# Mutating a minibinder against an inner-membrane translocator

The target is an inner-membrane translocator, or possibly one domain of it.

Target sequence: MSDYSYKHPSNVQLNKGHKHTDDFITKKYILKMLRDPQKLKSLIEEHRATPVGRAATRDHGVIQHSQDLQTLLDKLRRGSKENGFVTVCLRRHEDYRVGITTGVRGEPVEITEDSYSSEEACEHAIFLKRINRLLEEYSGEE

Starting binder sequence: PTEEEAIEEVKEQAQEILRKARLDGPAEIEDVHEGPEYYRIRAYLYTDPNEELYDAKVYYIPK

This is the structural model for those sequences.
Amino acid sequence: MSDYSYKHPSNVQLNKGHKHTDDFITKKYILKMLRDPQKLKSLIEEHRATPVGRAATRDHGVIQHSQDLQTLLDKLRRGSKENGFVTVCLRRHEDYRVGITTGVRGEPVEITEDSYSSEEACEHAIFLKRINRLLEEYSGEE
Amino acid sequence: PTEEEAIEEVKEQAQEILRKARLDGPAEIEDVHEGPEYYRIRAYLYTDPNEELYDAKVYYIPK
Repeated sequence: MSDYSYKHPSNVQLNKGHKHTDDFITKKYILKMLRDPQKLKSLIEEHRATPVGRAATRDHGVIQHSQDLQTLLDKLRRGSKENGFVTVCLRRHEDYRVGITTGVRGEPVEITEDSYSSEEACEHAIFLKRINRLLEEYSGEE
Repeated sequence: PTEEEAIEEVKEQAQEILRKARLDGPAEIEDVHEGPEYYRIRAYLYTDPNEELYDAKVYYIPK
């Protein structure tokens, strides 16, 4: 469970009791993975191949993310929704966009020009953007 | 499609994502907005019955 660093309206869960633990896990494990060039490359390629997984798709394969990738994804997806990245489905299977949220429920999403023909490609793009943002947030940390 | 049908389509897509991620949580549909060409629908996806937020997605369903 993670603590969100931004002030947020009602659509983002804040859990102050876990902030210390979340910072510890981020600094101790996640940043180490992201700052190791070979490990980072491996995580990116694993995500590119199976951004969501395929257990419930017509392809029938069960593809589980590695423990390291799952840990990273859990952190990236729990972040603040102020200026957050979301997948916007404009046309199923044809047009997906990276969107930016305000963090306030009911407010519209800014649809960016980052366009993809599949949900998985859009999810991968968002994954990369979230990694970059996390690294910037902790740029003064080792 | 009607607003109700658009909501059901978004629920189906959101539940498919949760199943792919092997999560048992609910998908809540919120922020249904009817525009001239689309319904804009936001889905909040949760990890399990305890409802920790897993992710959020936005869908535009053509009218």

All structures and effects on binding described here are a model's predictions, not measurements.

## Variant 1: Asp31Leu

Asp31, in the binder's first strand, lies against target Gly106 and hydrogen-bonds to its backbone. With leucine here, the variant underperforms the starting design in silico. The model cannot place it reliably, perhaps because a hydrocarbon side chain cannot make that hydrogen bond.

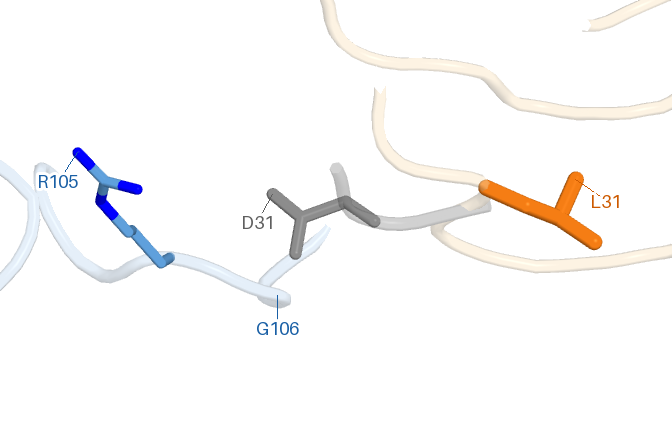
Asp31Leu near target Arg105 and Gly106, with the old side chain gray, the new one orange and target residues blue. Here and below, any dashes link polar atoms that lie close in one sampled model; some don't hold up in repeat predictions, and the text doesn't count them.

## Variant 2: Lys20Phe, Arg22Ile and Tyr46Gln

Binder Lys20, in the helix, rests on target Val52. Arg22, in the following loop, touches target Ala55, and Tyr46, in the second strand, grazes target Arg105. The predicted effect is negative, and no dependable binding geometry emerges. Two flexible, positive side chains become hydrophobic, but their share of the loss cannot be separated from that of Tyr46Gln.

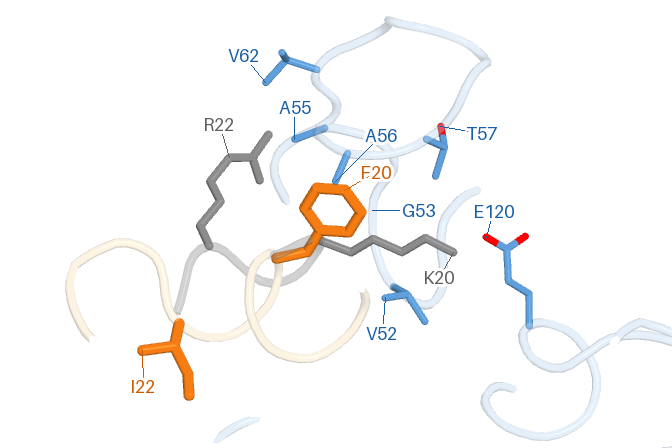
Lys20Phe and Arg22Ile near target Val52, Ala55 and Glu120.

## Variant 3: Gln13Ala, Tyr38Lys and Tyr60Lys

The binder's helical Gln13 leans on target Arg92, while Tyr38, in the second strand, brushes target Leu90. Tyr60, in the third strand, covers target Val88, Leu90 and Ile111 and pairs its backbone with target Cys89. This combination underperforms in silico, leaving the complex uncertain. A charged lysine on that hydrophobic patch is a plausible cause, though it is not tested alone.

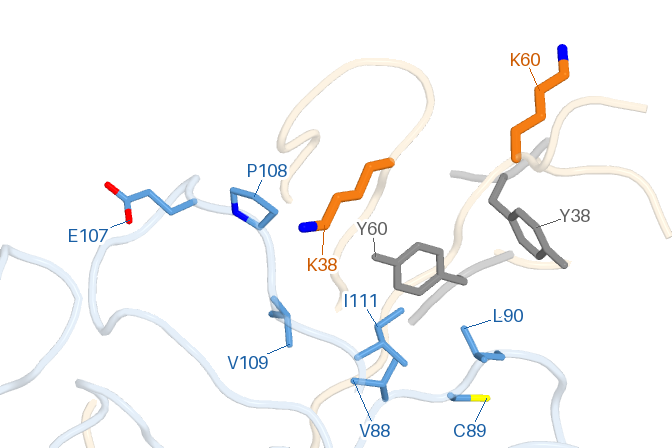
Tyr60Lys and Tyr38Lys near target Val88, Leu90 and Ile111.

## Variant 4: Glu9Lys, Ile17Lys and Arg22Tyr

In the binder's helix, Glu9 forms a salt bridge with target Arg92 and Ile17 packs against target Glu119. Loop residue Arg22 contacts target Ala55. Together the mutations have a negative predicted effect, with no trustworthy placement. Reversing the charge at binder position 9 could turn attraction into repulsion, although the other mutations may also contribute.

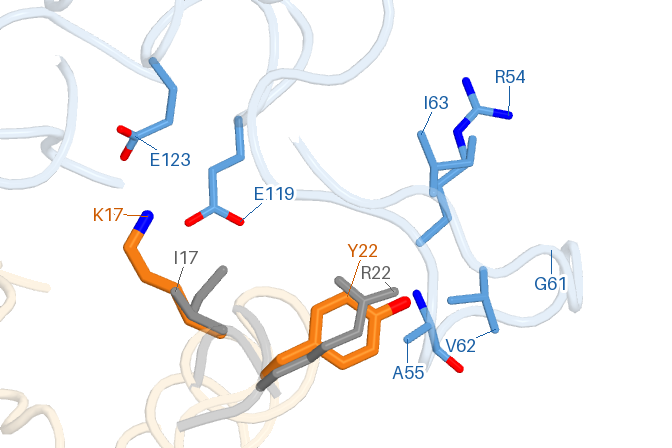
Arg22Tyr and Ile17Lys near target Arg54, Ala55 and Glu119.

## Variant 5: Lys20Asp

This mutation replaces the binder's helical lysine that lies against target Val52. In silico, it underperforms the running best, still the starting design. The docking is too uncertain to assign contacts, but a short, negative side chain probably offers less packing and may be repelled by nearby target Glu120.

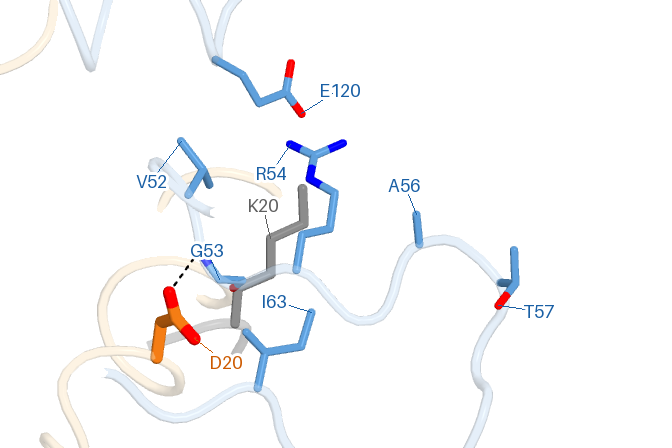
Lys20Asp near target Val52 and Glu120.

## Variant 6: Ile17Leu

Binder Ile17 packs from the helix against target Glu119, and leucine is its isomer. The variant outperforms the starting design by a wide margin in silico and becomes the running best.

Leu17 keeps the contact with target Glu119 and also reaches target Val52. The binder shifts, and its Asp31 no longer packs against target Gly106. Leucine branches farther from the backbone than isoleucine and suits helices better, so improved reach and helix stability may both help.

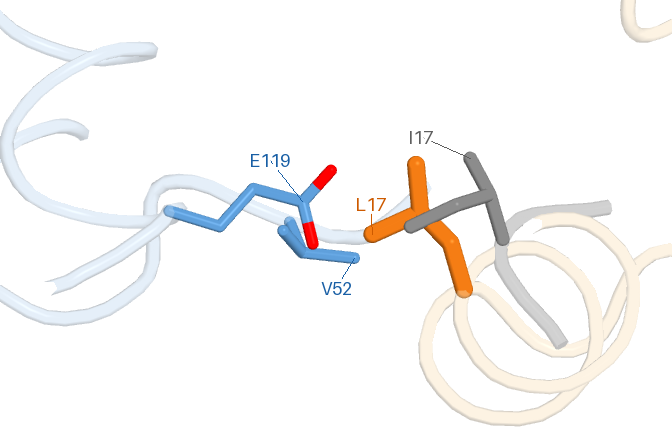
Ile17Leu with target Val52 and Glu119.

## Variant 7: Arg42Ile, Tyr54Gln and Tyr60Trp

In the running best, second-strand Arg42 hydrogen-bonds to the backbone of target Val104 and Glu107. In the binder's third strand, Tyr54 bonds to the backbone of target Gly53 and rests on target Arg77, while Tyr60 covers the target's hydrophobic patch. The predicted effect is strongly negative, and the model finds no convincing complex. Isoleucine cannot supply arginine's hydrogen bonds and tryptophan may crowd the patch, but neither explanation is isolated.

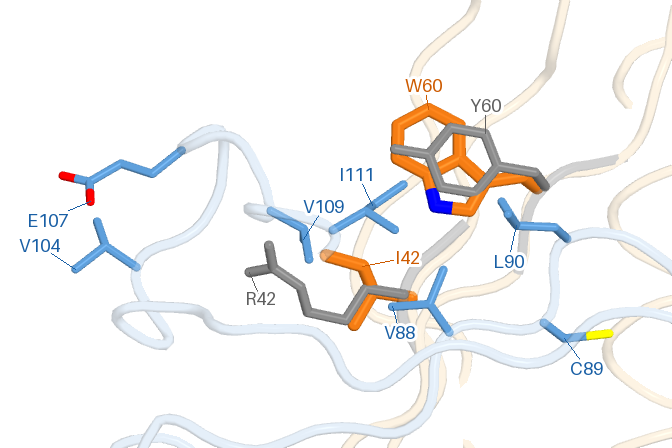
Tyr60Trp and Arg42Ile near target Val88, Leu90, Val104 and Glu107.

## Variant 8: Arg42Gln

Here binder Arg42, with its bonds to the backbone of target Val104 and Glu107, changes alone to a neutral polar residue. The variant underperforms in silico. The binder moves, and Gln42 only skims target Glu107 and Val109. Like isoleucine, glutamine probably lacks the reach and the multiple hydrogen-bond donors needed to hold this loop.

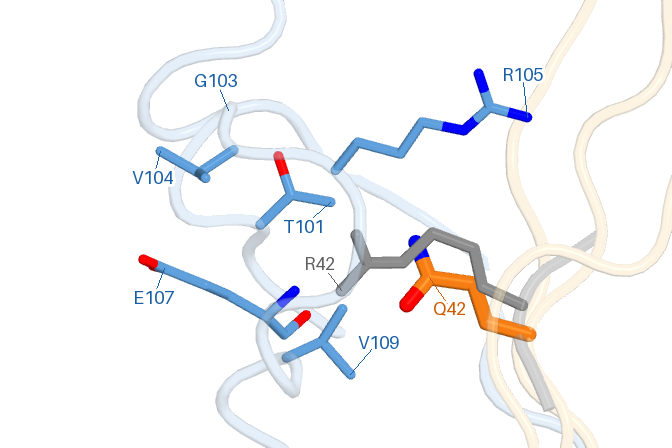
Arg42Gln near target Val104, Glu107 and Val109.

## Variant 9: Glu9Val, Gln13Arg and Arg40Ala

Binder Glu9 and Gln13 meet target Arg92 through a salt bridge and packing, respectively. Arg40, in the second strand, lightly touches target residues Gly106 to Val109. In silico, the variant underperforms badly and has no reliable placement. Removing a negative charge and adding a positive one beside target Arg92 is a likely liability, though Arg40Ala may matter too.

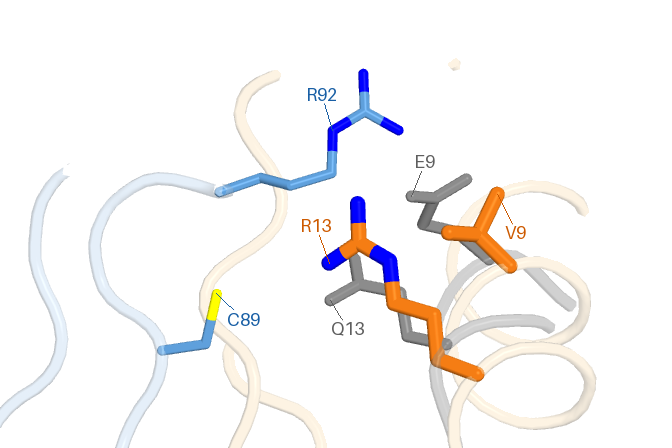
Gln13Arg and Glu9Val near target Cys89 and Arg92.

## Variant 10: Leu53Ser

Leu53, in the loop before the binder's third strand, sits against target Ser80 and Lys81. The predicted effect of serine is negative. Ser53 makes no lasting target contact, and binder Tyr44 leaves target Lys81, although binder Arg40 gains a hydrogen bond to the backbone of target Gly106. Serine seems too small to replace leucine's packing.

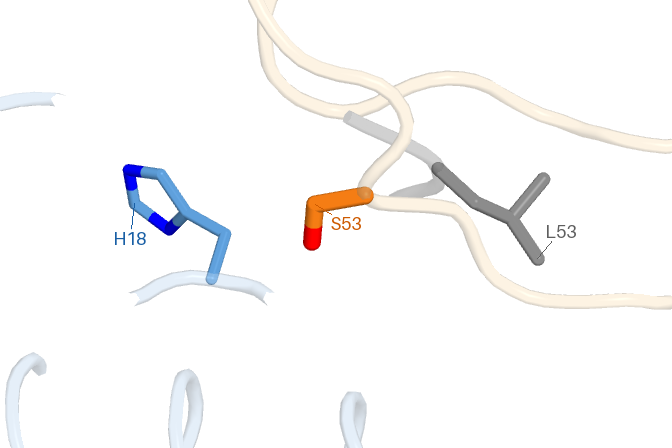
Leu53Ser with target His18, the earlier binder superimposed on the new pose.

## Variant 11: Ala14Leu, Ala56Glu and Lys57Tyr

The binder's helical Ala14 has no persistent target contact. In its third strand, Ala56 grazes target Ser80, Val86 and Thr87, while Lys57 hydrogen-bonds to target Thr87 and forms salt bridges with target Glu119 and Glu123. The predicted effect is large and positive, so all three mutations join Leu17 in the running best.

Leu14 still has no regular partner on the target. Glu56 packs against target Val86 and pairs its backbone with target Thr87. Tyr57 lies across target Thr87, Glu119 and Glu123, hydrogen-bonding to the last. As the binder shifts, the backbones of its Ala21 and Gly25 bond to target Gln64 and Arg54, respectively, and its Arg40 bonds to target Gly106. Binder Glu30, Tyr44 and Val58 lose some packing.

Extended strand pairing and a broad aromatic contact may outweigh the lost salt bridges, but this comparison cannot divide the credit.

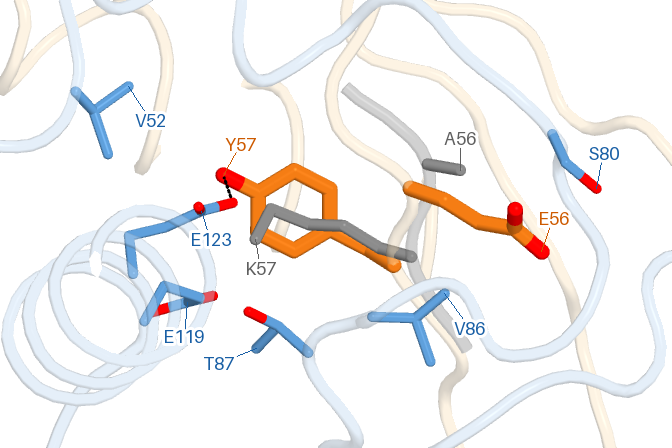
Lys57Tyr and Ala56Glu with target Val86, Thr87, Glu119 and Glu123.

## Variant 12: Leu23Asn, Asp55Ser and Tyr57Ser

Binder loop residue Leu23 rests on target Gly53 and Arg54. Third-strand Asp55 forms salt bridges with target Arg77 and Arg130, despite lying near target Glu123, and binder Tyr57 spans target Thr87, Glu119 and Glu123. The variant greatly underperforms the running best in silico.

Asn23 retains only target Arg54. Ser55 hydrogen-bonds to target Glu123, and Ser57 to target Thr87 and Glu119. The shifted binder also loses bonds from its Glu9, Gly25 and Thr47. The serines' hydrogen bonds apparently do not make up for the missing charge pairs and packing.

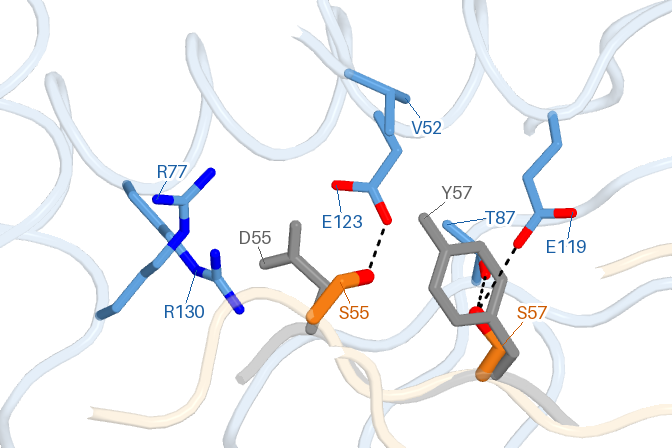
Tyr57Ser and Asp55Ser with target Arg77, Thr87, Glu119, Glu123 and Arg130.

## Variant 13: Glu56Ala

This mutation restores the binder's original alanine where Glu56 touches target Val86 and pairs with target Thr87. Its predicted effect is negative, which suggests that Glu56 contributes to the gain in variant 11.

Ala56 keeps both contacts, so local interactions do not explain the result. The binder shifts, gaining some packing but losing hydrogen bonds to target Gln64, Arg54 and Arg77. Glutamate may help by favoring the overall orientation.

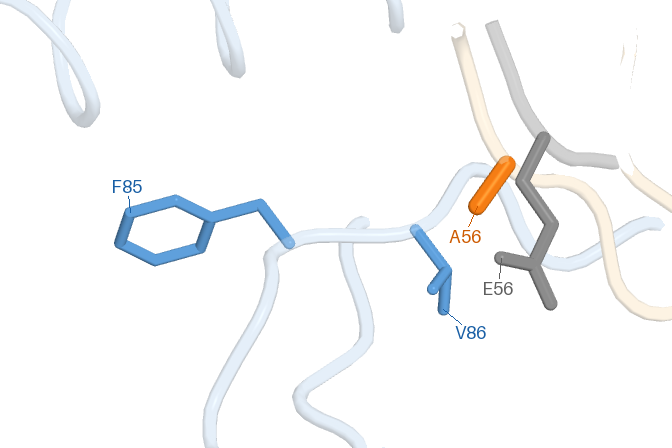
Glu56Ala beside target Phe85 and Val86.

## Variant 14: Leu53Ser

In the current running best, binder Leu53 lies against different partners, target Asp74 and Arg77. With serine, the design underperforms in silico. Ser53 scarcely reaches either residue, and binder Gly25 loses its bond to target Arg54. In both orientations, leucine's bulk appears useful against the hydrocarbon portions of polar side chains.

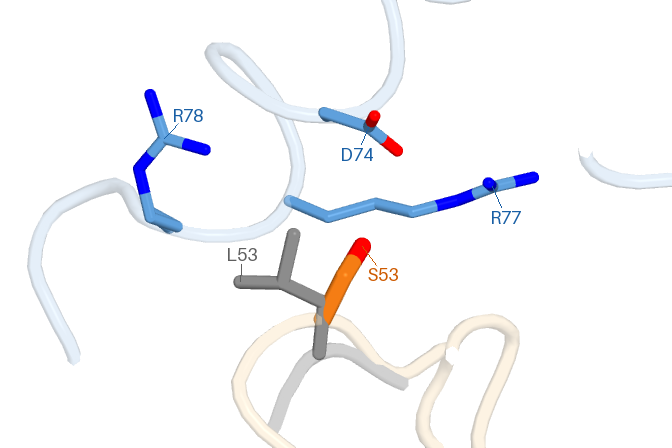
Leu53Ser near target Asp74, Arg77 and Arg78.

## Variant 15: Glu12Ile, Tyr59Val and Tyr60Val

The binder's helical Glu12 brushes target Arg92. Third-strand Tyr59 packs against target Cys89 and hydrogen-bonds to target Glu119, while binder Tyr60 covers target Val88, Leu90 and Ile111. A large negative effect is predicted.

Ile12 remains peripheral. Val59 keeps target Cys89 but loses the hydrogen bond. Val60 preserves the backbone pairing yet packs only against target Leu90. The binder shifts, gaining some packing elsewhere and losing bonds to target Gln64 and Arg54. Valine suits strands, but is probably too small to replace these rings.

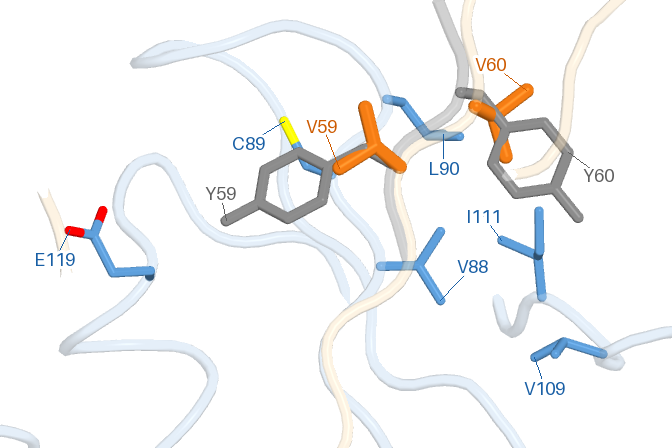
Tyr60Val and Tyr59Val with target Val88, Cys89, Leu90, Ile111 and Glu119.

## Variant 16: Tyr46Asp, Asp48Val and Tyr59Met

Binder Tyr46 grazes target Arg54 from the second strand, and loop residue Asp48 has no consistent target contact. Binder Tyr59 engages target Cys89 and Glu119. This variant underperforms severely in silico, with no credible docking. Methionine, like valine, lacks the hydroxyl that bonds to target Glu119, though the other mutations could also disturb the binder's fold.

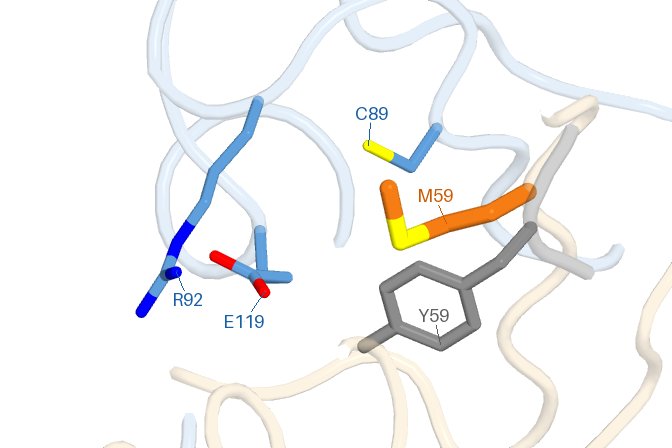
Tyr59Met near target Cys89, Arg92 and Glu119.

## Variant 17: Gln13Arg

The binder's helical Gln13, which rests against target Arg92, now changes alone. The predicted effect is negative. Arg13 keeps the packing and adds a salt bridge with target Glu119, but puts its positive charge beside target Arg92. Binder Glu30 gains packing on target Arg105, while binder Gly25 loses its bond to target Arg54. Repulsion may outweigh the new salt bridge, consistent with variant 9.

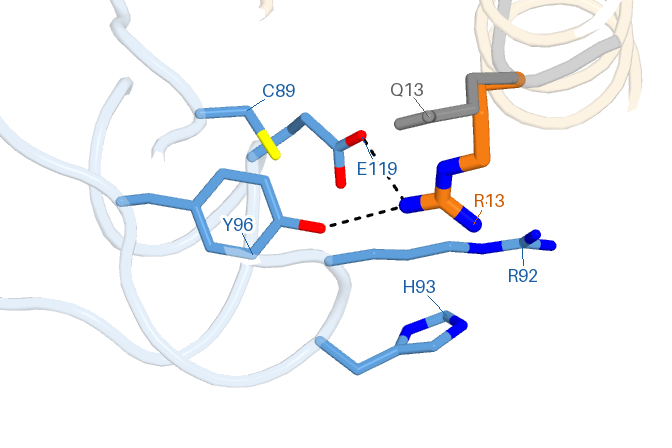
Gln13Arg with target Arg92 and Glu119.

## Variant 18: Lys20Leu, Leu23Ile and Leu53Ser

In the running best, helical Lys20 forms a salt bridge with target Glu120. Binder loop residue Leu23 contacts target Gly53 and Arg54, and binder Leu53 contacts target Asp74 and Arg77. In silico, the combination underperforms.

Leu20 only brushes target Asp59, Ile23 has no stable contact, and Ser53 hardly touches its neighbors. The shifted binder gains contacts with target Arg105, Lys81 and Arg77 but loses others with target Val52, Gln64 and Arg54. Leu53Ser is unfavorable alone, so the cost of the other two mutations is uncertain.

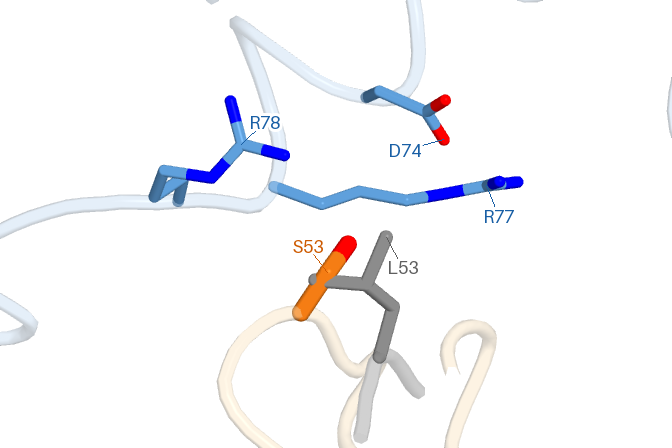
Leu53Ser near target Asp74, Arg77 and Arg78.

## The resulting design

The best design overall is variant 11, carrying Ala14Leu, Ile17Leu, Ala56Glu and Lys57Tyr. It far outperforms the starting design in silico, and its interface is modelled with confidence.

Final binder sequence: PTEEEAIEEVKEQLQELLRKARLDGPAEIEDVHEGPEYYRIRAYLYTDPNEELYDEYVYYIPK

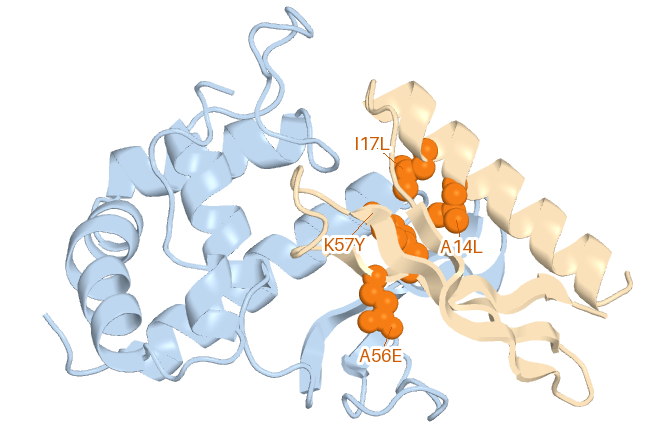
The final complex, with the target pale blue, the binder pale orange and side chains that differ from the start as orange spheres.

## What the target wants from a binder

The predictions favor a binder strand whose residues 56, 58 and 60 pair with the backbone of target Thr87 and Cys89. Along it, they favor Glu56 over alanine, and tyrosines at 57, 59 and 60. The first two rings combine packing with hydrogen bonds to target Glu123 and Glu119, and the third covers target Val88, Leu90 and Ile111. Evidence for these tyrosines comes from combined mutations.

Around this strand, the preferred binder has Leu17 against target Glu119 and Glu120, Leu53 against target Asp74 and Arg77, and probably Leu23 against target Gly53 and Arg54. A long hydrogen-bond donor, binder Arg42, holds the backbone of target Glu107. Charges are complementary: binder Glu9 and Glu16 meet target Arg92, binder Lys20 meets target Glu120, and binder Asp55 meets target Arg77 and Arg130.

The predictions disfavor positive charge beside target Arg92, an acid at binder position 20, leucine in place of binder Asp31, and smaller side chains at the main packing sites. They also tend to disfavor mutations that break the bond between binder Gly25 and target Arg54, even when new contacts appear elsewhere.